# Weighing changes to a minibinder for a phosphatase 2C domain protein

The target is a protein phosphatase 2C domain-containing protein from Chloroflexota.

Target sequence: MLSIRVQWLPKAGNRDDEYEDATWPERSLTATQSVVRCAVADGATESAFAAAWAQQLVRAYGRGAFDNDEWPRELARQQVAWQTAVGAKALPWYAEEKVRSGAFAALLGVTFGAATNDDSHNARPWQALAVGDCALFHVRSDDLLTGFPAIDSAFFTGRPLLIGSTPAGNAGLAAQMRRTSGSFRPGDRLYLVSDALGQWWMHEIERGAMPWNQIDGALARRRRGFGSWINALRRAGQMRNDDVTLLRVTWLER

Starting binder sequence: MTPEEVDARLAELQRTRSGIMSPGALRKNLAAQGLTPEEQAQVVERVRRYSAERGHSDAQLLILQ

The two are predicted to dock like this:
């Protein structure tokens, strides 16, 4: 069984309903299926209805919309759904231009296959895809096995290509979609994070630290441990003030 | 492996993967593709050299793009 922990904190100064990232699953749960999908999306703050777009993307990932070469058609269905939902709202005139420009979001998803044998260990293969600057980290014992798609902390200072809610915003998207894979064992941790947390993670790696120890410590504390930890990092100038999203996968085994 | 075969394997990794891997994780990936321990070491060293050329000399993390 895979244990999925979801934690998030809005940008300081913002209310919870101003949070524009999204996850699949939306809340912490235990997954028992032979195929398990997890995703994080980071809605671009400067675009209209970015939270709704981020939510649509992670839900589509969770349904398997990105599993095969039909994903452009499935993305187009999500674009139509977004445009229909936004068009049904009574909007002030000054919002019309932003709606025409569309929403944008980063997406990172991981899919775990059924358990197999890997080098005499019980294992689950996994595959990931990403557009934009969300990040995945796979940790075993005290080693970072894989980081994706970021290669360093500077990755998070760029302006990446994002997935647009209109077709015009997505020229060349297939060429910008990044992929990787691995093998997940009992005792491993796999983290999906939004860009503020990913930047902090890579900075800690570059300093020779083990950022998973702080994350796991914060998750082990009772209510508000994650929020208090993020706020402490913000006050220390170690994490930029943006929405922060964490999804951690662990293996519950006997 | 010849130097040409090693370079071809690096190009394949760059085409099919993004991000970073530890040398150990890369060796396990190469083993799953059927490479011998000696072949694995050759490819890992080539990737380490590639990573160093890009300013990443950290022996624990290898760049794949």
């Amino acid at each position: 069984m895979l244990s999925i922990r979801v934690q998030w904190l809005p940008k300081a100064g913002n209310r919870d309903d101003e949070y524009e990232d999204a996850t699949w699953p939306e809340r912490s749960l235990t997954a028992t299926q032979s195929v398990v999908r997890c995703a994080v999306a980071d809605g671009a703050t400067e675009s209209a209805f970015a939270a709704a777009w981020a939510q649509q993307l992670v839900r589509a990932y969770g349904r398997g919309a990105f599993d095969n070469d039909e994903w452009p058609r499935e993305l187009a269905r999500q674009q139509v759904a977004w445009q229909t939902a936004v068009g049904a709202k009574a909007l002030p005139w000054y919002a019309e231009e932003k709606v025409r420009s569309g929403a944008f979001a980063a997406l990172l998803g991981v899919t775990f296959g059924a358990a197999t044998n890997d080098d005499s260990h019980n294992a689950r293969p996994w595959q990931a895809l990403a557009v934009g600057d969300c990040a995945l980290f796979h940790v075993r014992s005290d080693d970072l096995l894989t980081g994706f798609p970021a290669i360093d902390s500077a990755f998070f200072t760029g302006r990446p290509l994002l997935i647009g809610s209109t077709p015009a915003g997505n020229a060349g998207l297939a060429a910008q979609m990044r992929r990787t894979s691995g093998s997940f064992r009992p005792g491993d941790r796999l983290y999906l994070v939004s860009d503020a947390l990913g930047q902090w993670w890579m900075h800690e790696i570059e300093r020779g630290a083990m950022p998973w120890n702080q994350i796991d410590g914060a998750l082990a504390r009772r209510r508000r441990g994650f929020g208090s930890w993020i706020n402490a990092l913000r006050r220390a100038g170690q994490m930029r003030n943006d929405d922060v999203t964490l999804l951690r996968v662990t293996w519950l085994e006997r | 492996m010849t130097p040409e075969e090693v370079d071809a394997r690096l190009a394949e990794l760059q085409r099919t993967r993004s991000g970073i891997m530890s040398p150990g994780a890369l060796r396990k990936n190469l083993a799953a593709q059927g490479l011998t321990p000696e072949e694995q070491a050759q490819v890992v060293e080539r990737v380490r050299r590639y990573s160093a050329e890009r300013g990443h000399s950290d022996a624990q993390l290898l760049i794949l793009q």

Every structure and outcome here comes from computation, not from measurement.

## Round 1: K28→E

The binder's K28, in its second helix, sits close to the target's R140 and R185. What does K28→E do to predicted affinity?

It raises it greatly. E28 forms salt bridges with both arginines, so the gain probably comes from turning repulsion into attraction. This variant becomes the running best.

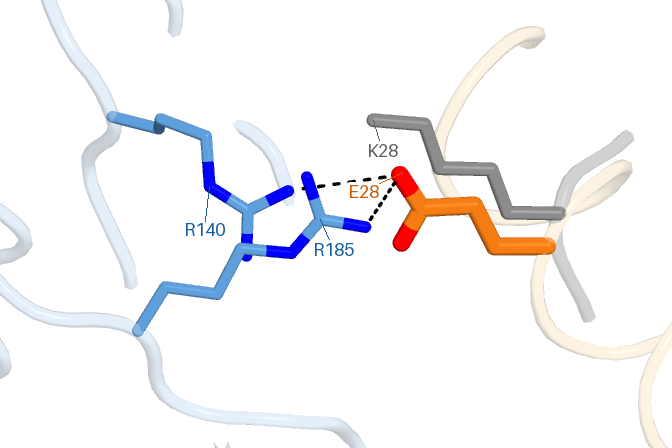
K28→E beside the target's R140 and R185, with the old side chain gray, the new one orange and target residues blue. Here and below, any dashes link polar atoms that lie close in one sampled model; the text counts only contacts that most of the models share.

## Round 2: L64→A

L64, in the binder's tail, only grazes the target's I151. Can anyone tell me whether L64→A loses or gains affinity?

It loses predicted affinity, so L64 stays. Alanine still grazes I151, but contacts shift elsewhere, and the binder's S18 loses its backbone hydrogen bond with the target's R179. The cost may be indirect.

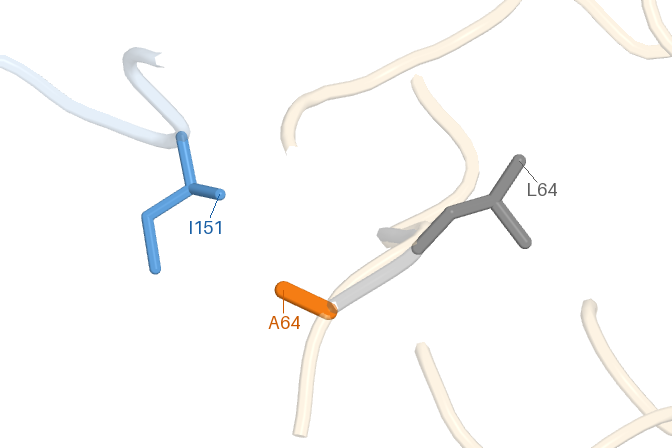
L64→A beside the target's I151.

## Round 3: N29→I

N29, in the binder's second helix, lightly brushes the target's S181. Is N29→I an improvement or a regression?

A predicted regression, and N29 stays. Isoleucine brushes S181 just as lightly, while the binder's I20 and H56 lose contact with the target's M202 and D152, respectively. Perhaps a greasy side chain is a poor neighbor for the serine hydroxyl.

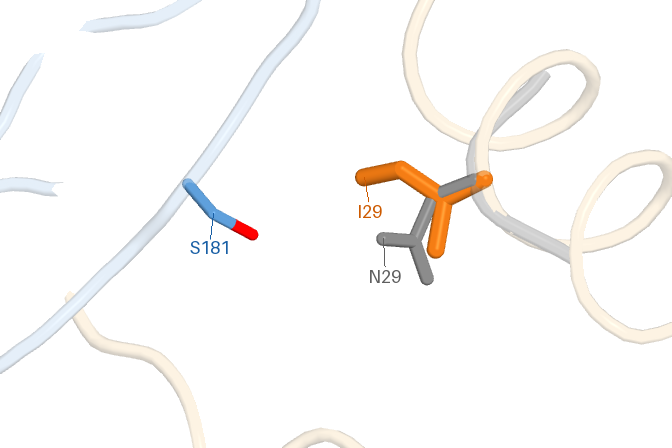
N29→I beside the target's S181.

## Round 4: Q65→R

The binder's C-terminal Q65 has no lasting contact with the target. Does Q65→R leave binding intact?

Yes, and predicted binding improves, so R65 is carried forward. It only skims the target's I151, and the binder's I20 loses contact with the target's M202. These contacts do not explain the gain.

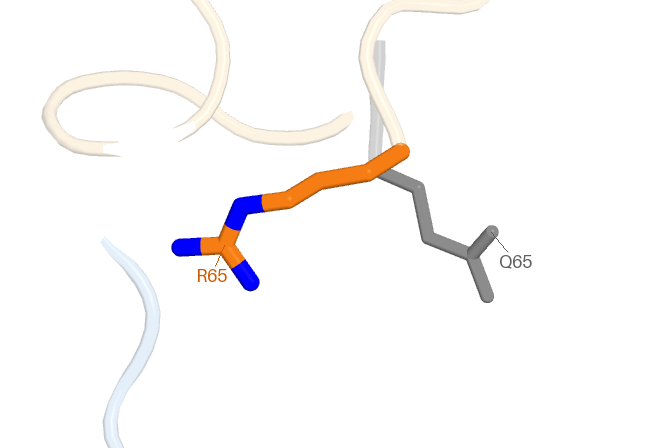
Q65→R, with no target residue near enough to draw.

## Round 5: R17→H

The binder's loop residue R17 hydrogen-bonds to the side chain and backbone of the target's S181. What does R17→H do to affinity?

It raises the computed affinity, and H17 joins the running best. Histidine keeps a hydrogen bond to S181 and rests against both it and the target's T180. The binder's N29 also bonds to S181, though its S18 loses some packing. A compact ring may fit this strand better than a long, flexible arginine.

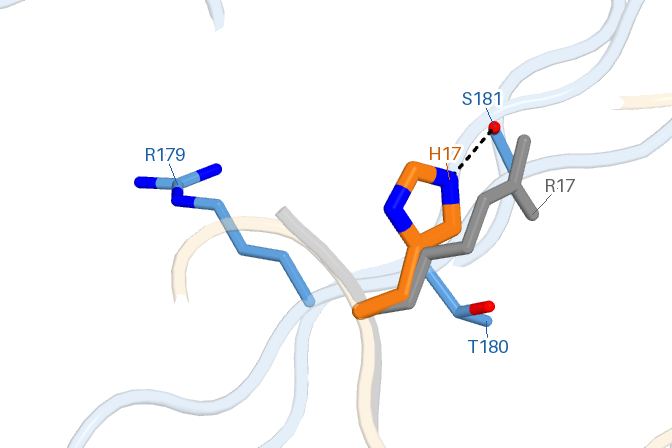
R17→H beside the target's R179, T180 and S181.

## Round 6: S22→P

The binder's loop residue S22 pairs backbone to backbone with L145, in a target strand. Would you say S22→P loses or gains affinity?

It is predicted to lose a great deal, and no reliable bound structure emerges. Proline has no amide hydrogen and restricts the backbone, either of which could spoil the pairing. S22 stays.

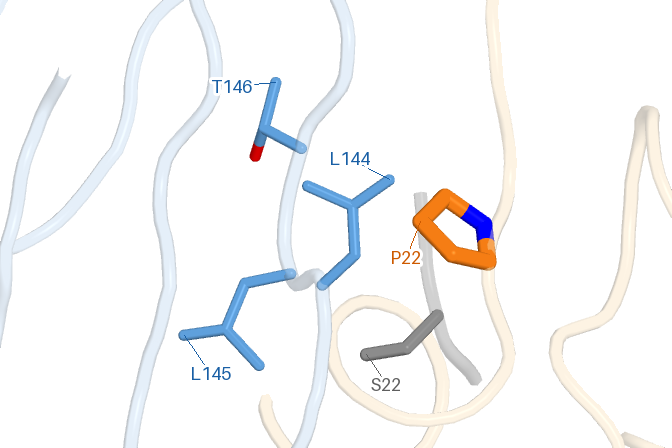
S22→P with the target's L144, L145 and T146.

## Round 7: G24→E

G24, in the binder's second helix, makes no consistent contact with the target. Is G24→E a step forward or back?

Neither: predicted binding is on par, and the running best keeps G24. Glutamate forms a salt bridge with the target's R140 and lies against its L145, but also nears its negative D143. Attraction and repulsion may cancel.

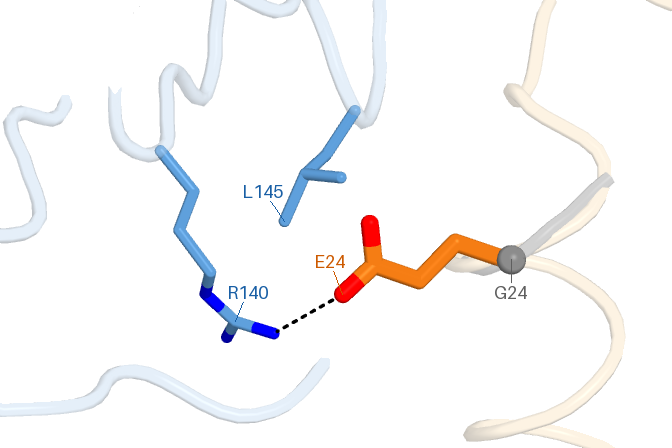
G24→E beside the target's R140 and L145.

## Round 8: E28→D

The binder's E28 bridges the target's R140 and R185. Does E28→D, one carbon shorter, leave binding intact?

Yes, modelled binding is essentially untouched, and E28 stays. Aspartate makes both salt bridges, suggesting that charge matters more here than exact reach.

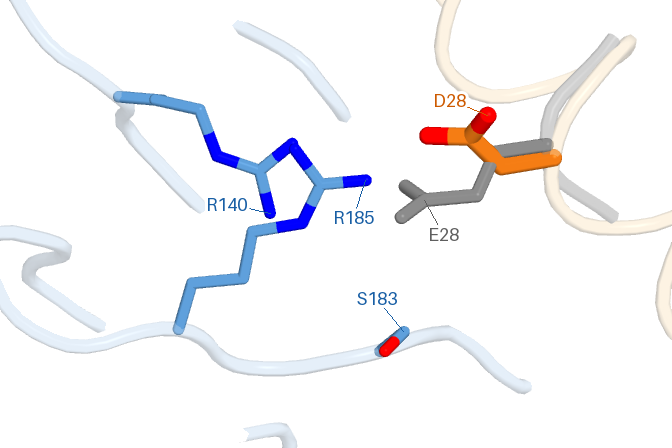
E28→D with the target's R140, S183 and R185.

## Round 9: E28→R

Take the same binder glutamate, paired with the same two target arginines. What does E28→R do to affinity?

It lowers predicted affinity sharply, so E28 remains. R28 puts a positive charge beside R140 and R185, as the original lysine does, and repulsion is the likely cause. The binder's L61 and I63 also lose their packing against the target.

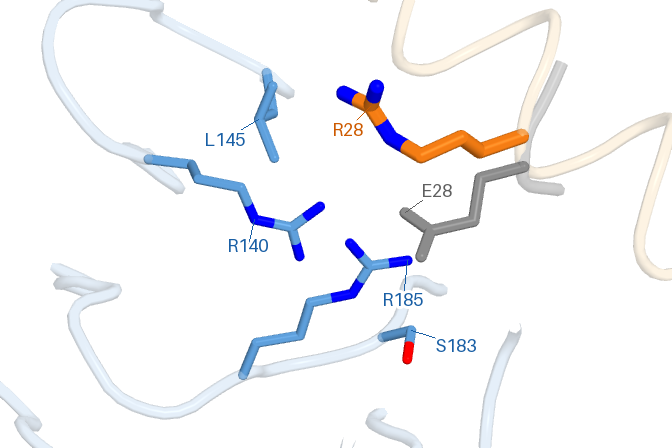
E28→R with the target's R140, L145, S183 and R185.

## Round 10: I20→V

The binder's loop residue I20 shares a backbone hydrogen bond with the target's G147 and nestles against G147 and I151. Who can tell me whether I20→V loses or gains affinity?

Neither gain nor loss is predicted, and I20 stays. Valine keeps all those contacts, so isoleucine's extra carbon seems dispensable.

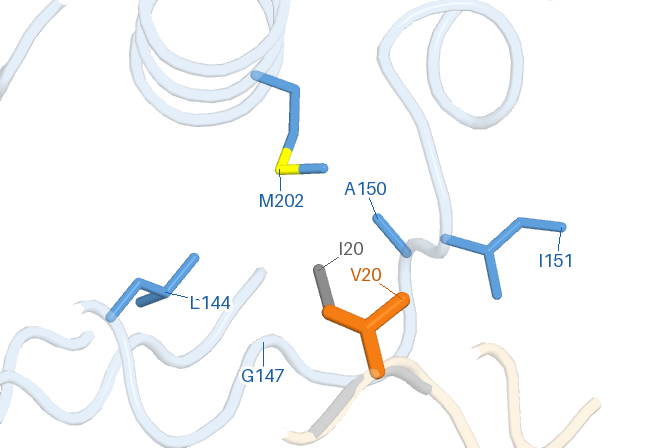
I20→V among the target's L144, G147, A150, I151 and M202.

## Round 11: I20→L

Now I20→L moves the branch point of that binder side chain, which lies against the target's G147 and I151. Is this an improvement or a regression?

Neither; it is computed to bind about equally, so I20 remains. Leucine preserves the backbone bond and packing, although the binder's N29 loses its bond to the target's S181. Position 20 appears to accept several aliphatic shapes.

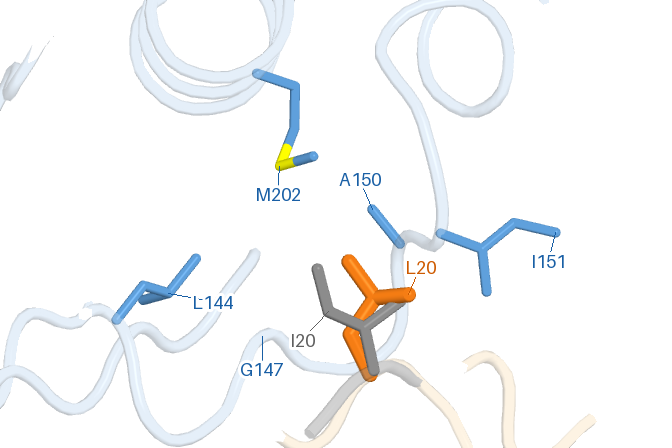
I20→L among the target's L144, G147, A150, I151 and M202.

## Round 12: E28→Q

E28→Q keeps the shape of the binder residue facing the target's R140 and R185 but removes its charge. Does binding survive intact?

No, predicted binding is impaired, and E28 stays. A hydrogen bond to R140 replaces the salt bridges. Position 28 thus seems governed by charge: negative is favored, neutral is worse and positive is far worse.

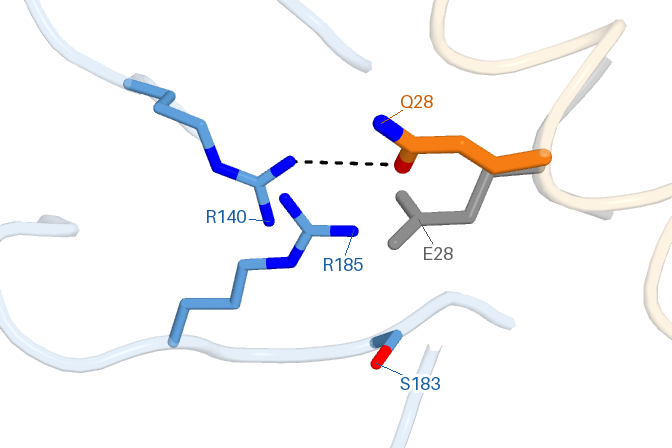
E28→Q with the target's R140, S183 and R185.

## Round 13: G19→L

The binder's loop residue G19 skims the target from G147 through I151. What does G19→L do to affinity?

It lowers predicted affinity severely, and the binder can no longer be placed with confidence. The loop probably runs too close to the target to leave room for leucine, or needs glycine's flexibility. G19 stays.

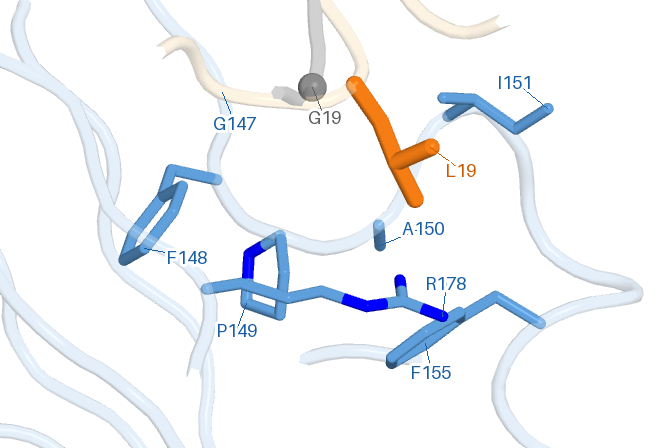
G19→L laid onto the earlier design's pose, with the target's G147 through I151, F155 and R178.

## Round 14: N29→I and H56→F

The binder's N29 now hydrogen-bonds to the target's S181, while its loop residue H56 has no stable partner. Can you tell me whether N29→I with H56→F loses or gains affinity?

The pair loses computed affinity, and neither change is kept. I29 cannot make the side-chain hydrogen bond. F56 and the binder's L62 settle against the target's I151, while the binder's L61 and I63 lose their contacts. Round 3 makes I29 a suspect, but F56's own effect is unknown.

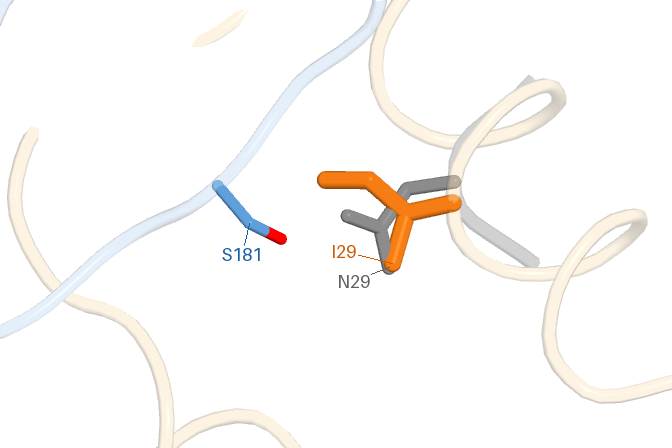
N29→I, one of the paired changes, beside the target's S181.

## Round 15: I20→P and N29→I

The binder's I20 pairs with the backbone of the target's G147, and its N29 bonds to the target's S181. Is I20→P with N29→I an improvement or a regression?

A large predicted regression, with no trustworthy bound arrangement, so both changes are dropped. Proline plausibly disrupts the pairing with G147, but N29→I is unfavorable by itself, and their shares cannot be cleanly separated.

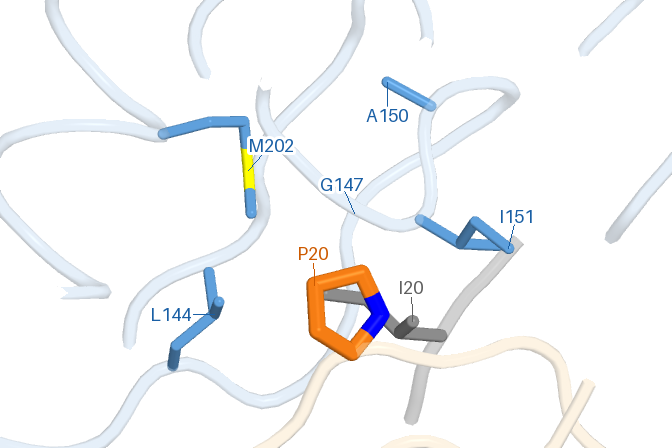
I20→P with the target's L144, G147, A150, I151 and M202.

## Round 16: G24→E and L64→R

In the running best, neither the binder's G24 nor its L64 holds a steady contact with the target. Does G24→E with L64→R leave binding intact?

Yes, and modelled binding improves, so both are carried forward. E24 again bridges to the target's R140 and lies against L145, near D143. R64 sits near the target's like-charged R178. The binder's S22, H56 and Q60 gain packing as its L61 and I63 lose theirs. Since G24→E alone is neutral, R64 seems to matter, alone or with E24, perhaps by repositioning the tail; its own contact does not explain the gain.

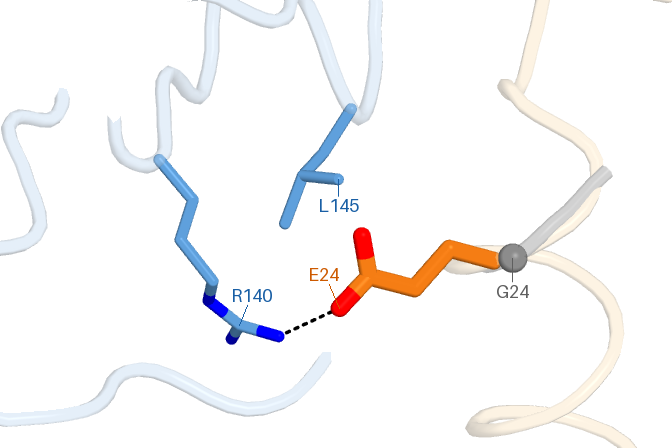
G24→E, one of the paired changes, beside the target's R140 and L145.

## Round 17: S22→W

The binder's S22 now rests against the target's L145 as well as pairing with its backbone. What does S22→W do to affinity?

It lowers predicted affinity, and S22 stays. Tryptophan keeps the backbone bond and lies across the target's D143 and L145, but the binder's E24 loses its contacts, including the salt bridge. The bulky ring probably crowds it out.

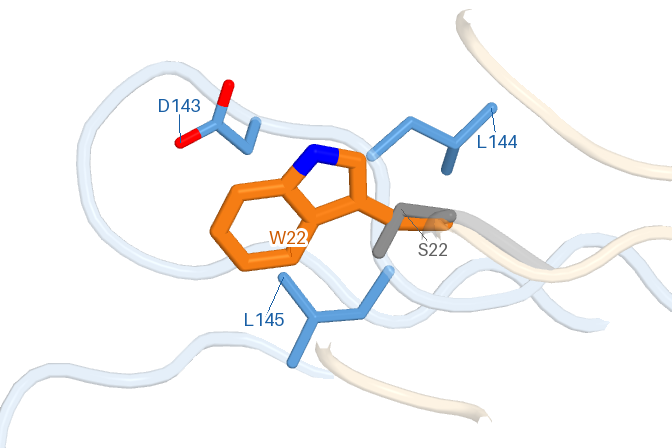
S22→W beside the target's D143, L144 and L145.

## What this target wants from a binder

The best design overall carries R17→H, G24→E, K28→E, L64→R and Q65→R. It is predicted to bind far better than the start, with a confidently modelled interface.

Final binder sequence: MTPEEVDARLAELQRTHSGIMSPEALRENLAAQGLTPEEQAQVVERVRRYSAERGHSDAQLLIRR

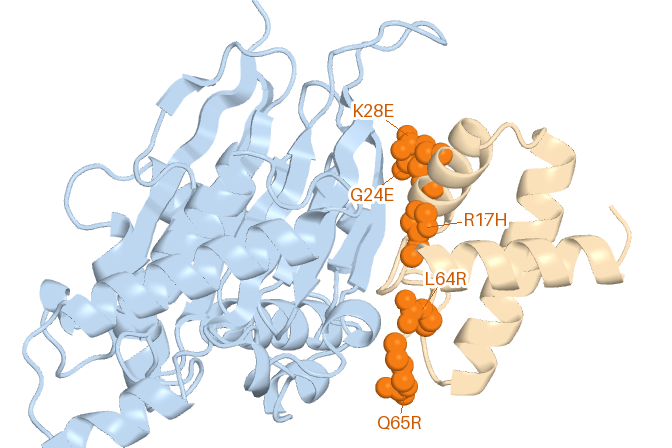
The whole final complex, with the target pale blue, the binder pale orange and side chains that differ from the start as orange spheres.

The predictions favor a binder loop whose backbone at 18, 20 and 22 pairs with the target's R179, G147 and L145. Along it, they favor histidine over arginine at 17, glycine at 19, isoleucine, valine or leucine at 20, and a small serine at 22.

In the binder's second helix, they favor an acid at 28, facing the target's R140 and R185, and a polar asparagine at 29, beside the target's S181. Arginine at binder position 65 helps, as does glutamate at 24 combined with arginine at 64, for less certain reasons.

They disfavor proline in the pairing loop, bulk at 19 or 22, a neutral or positive residue at 28, isoleucine at 29 and alanine at 64.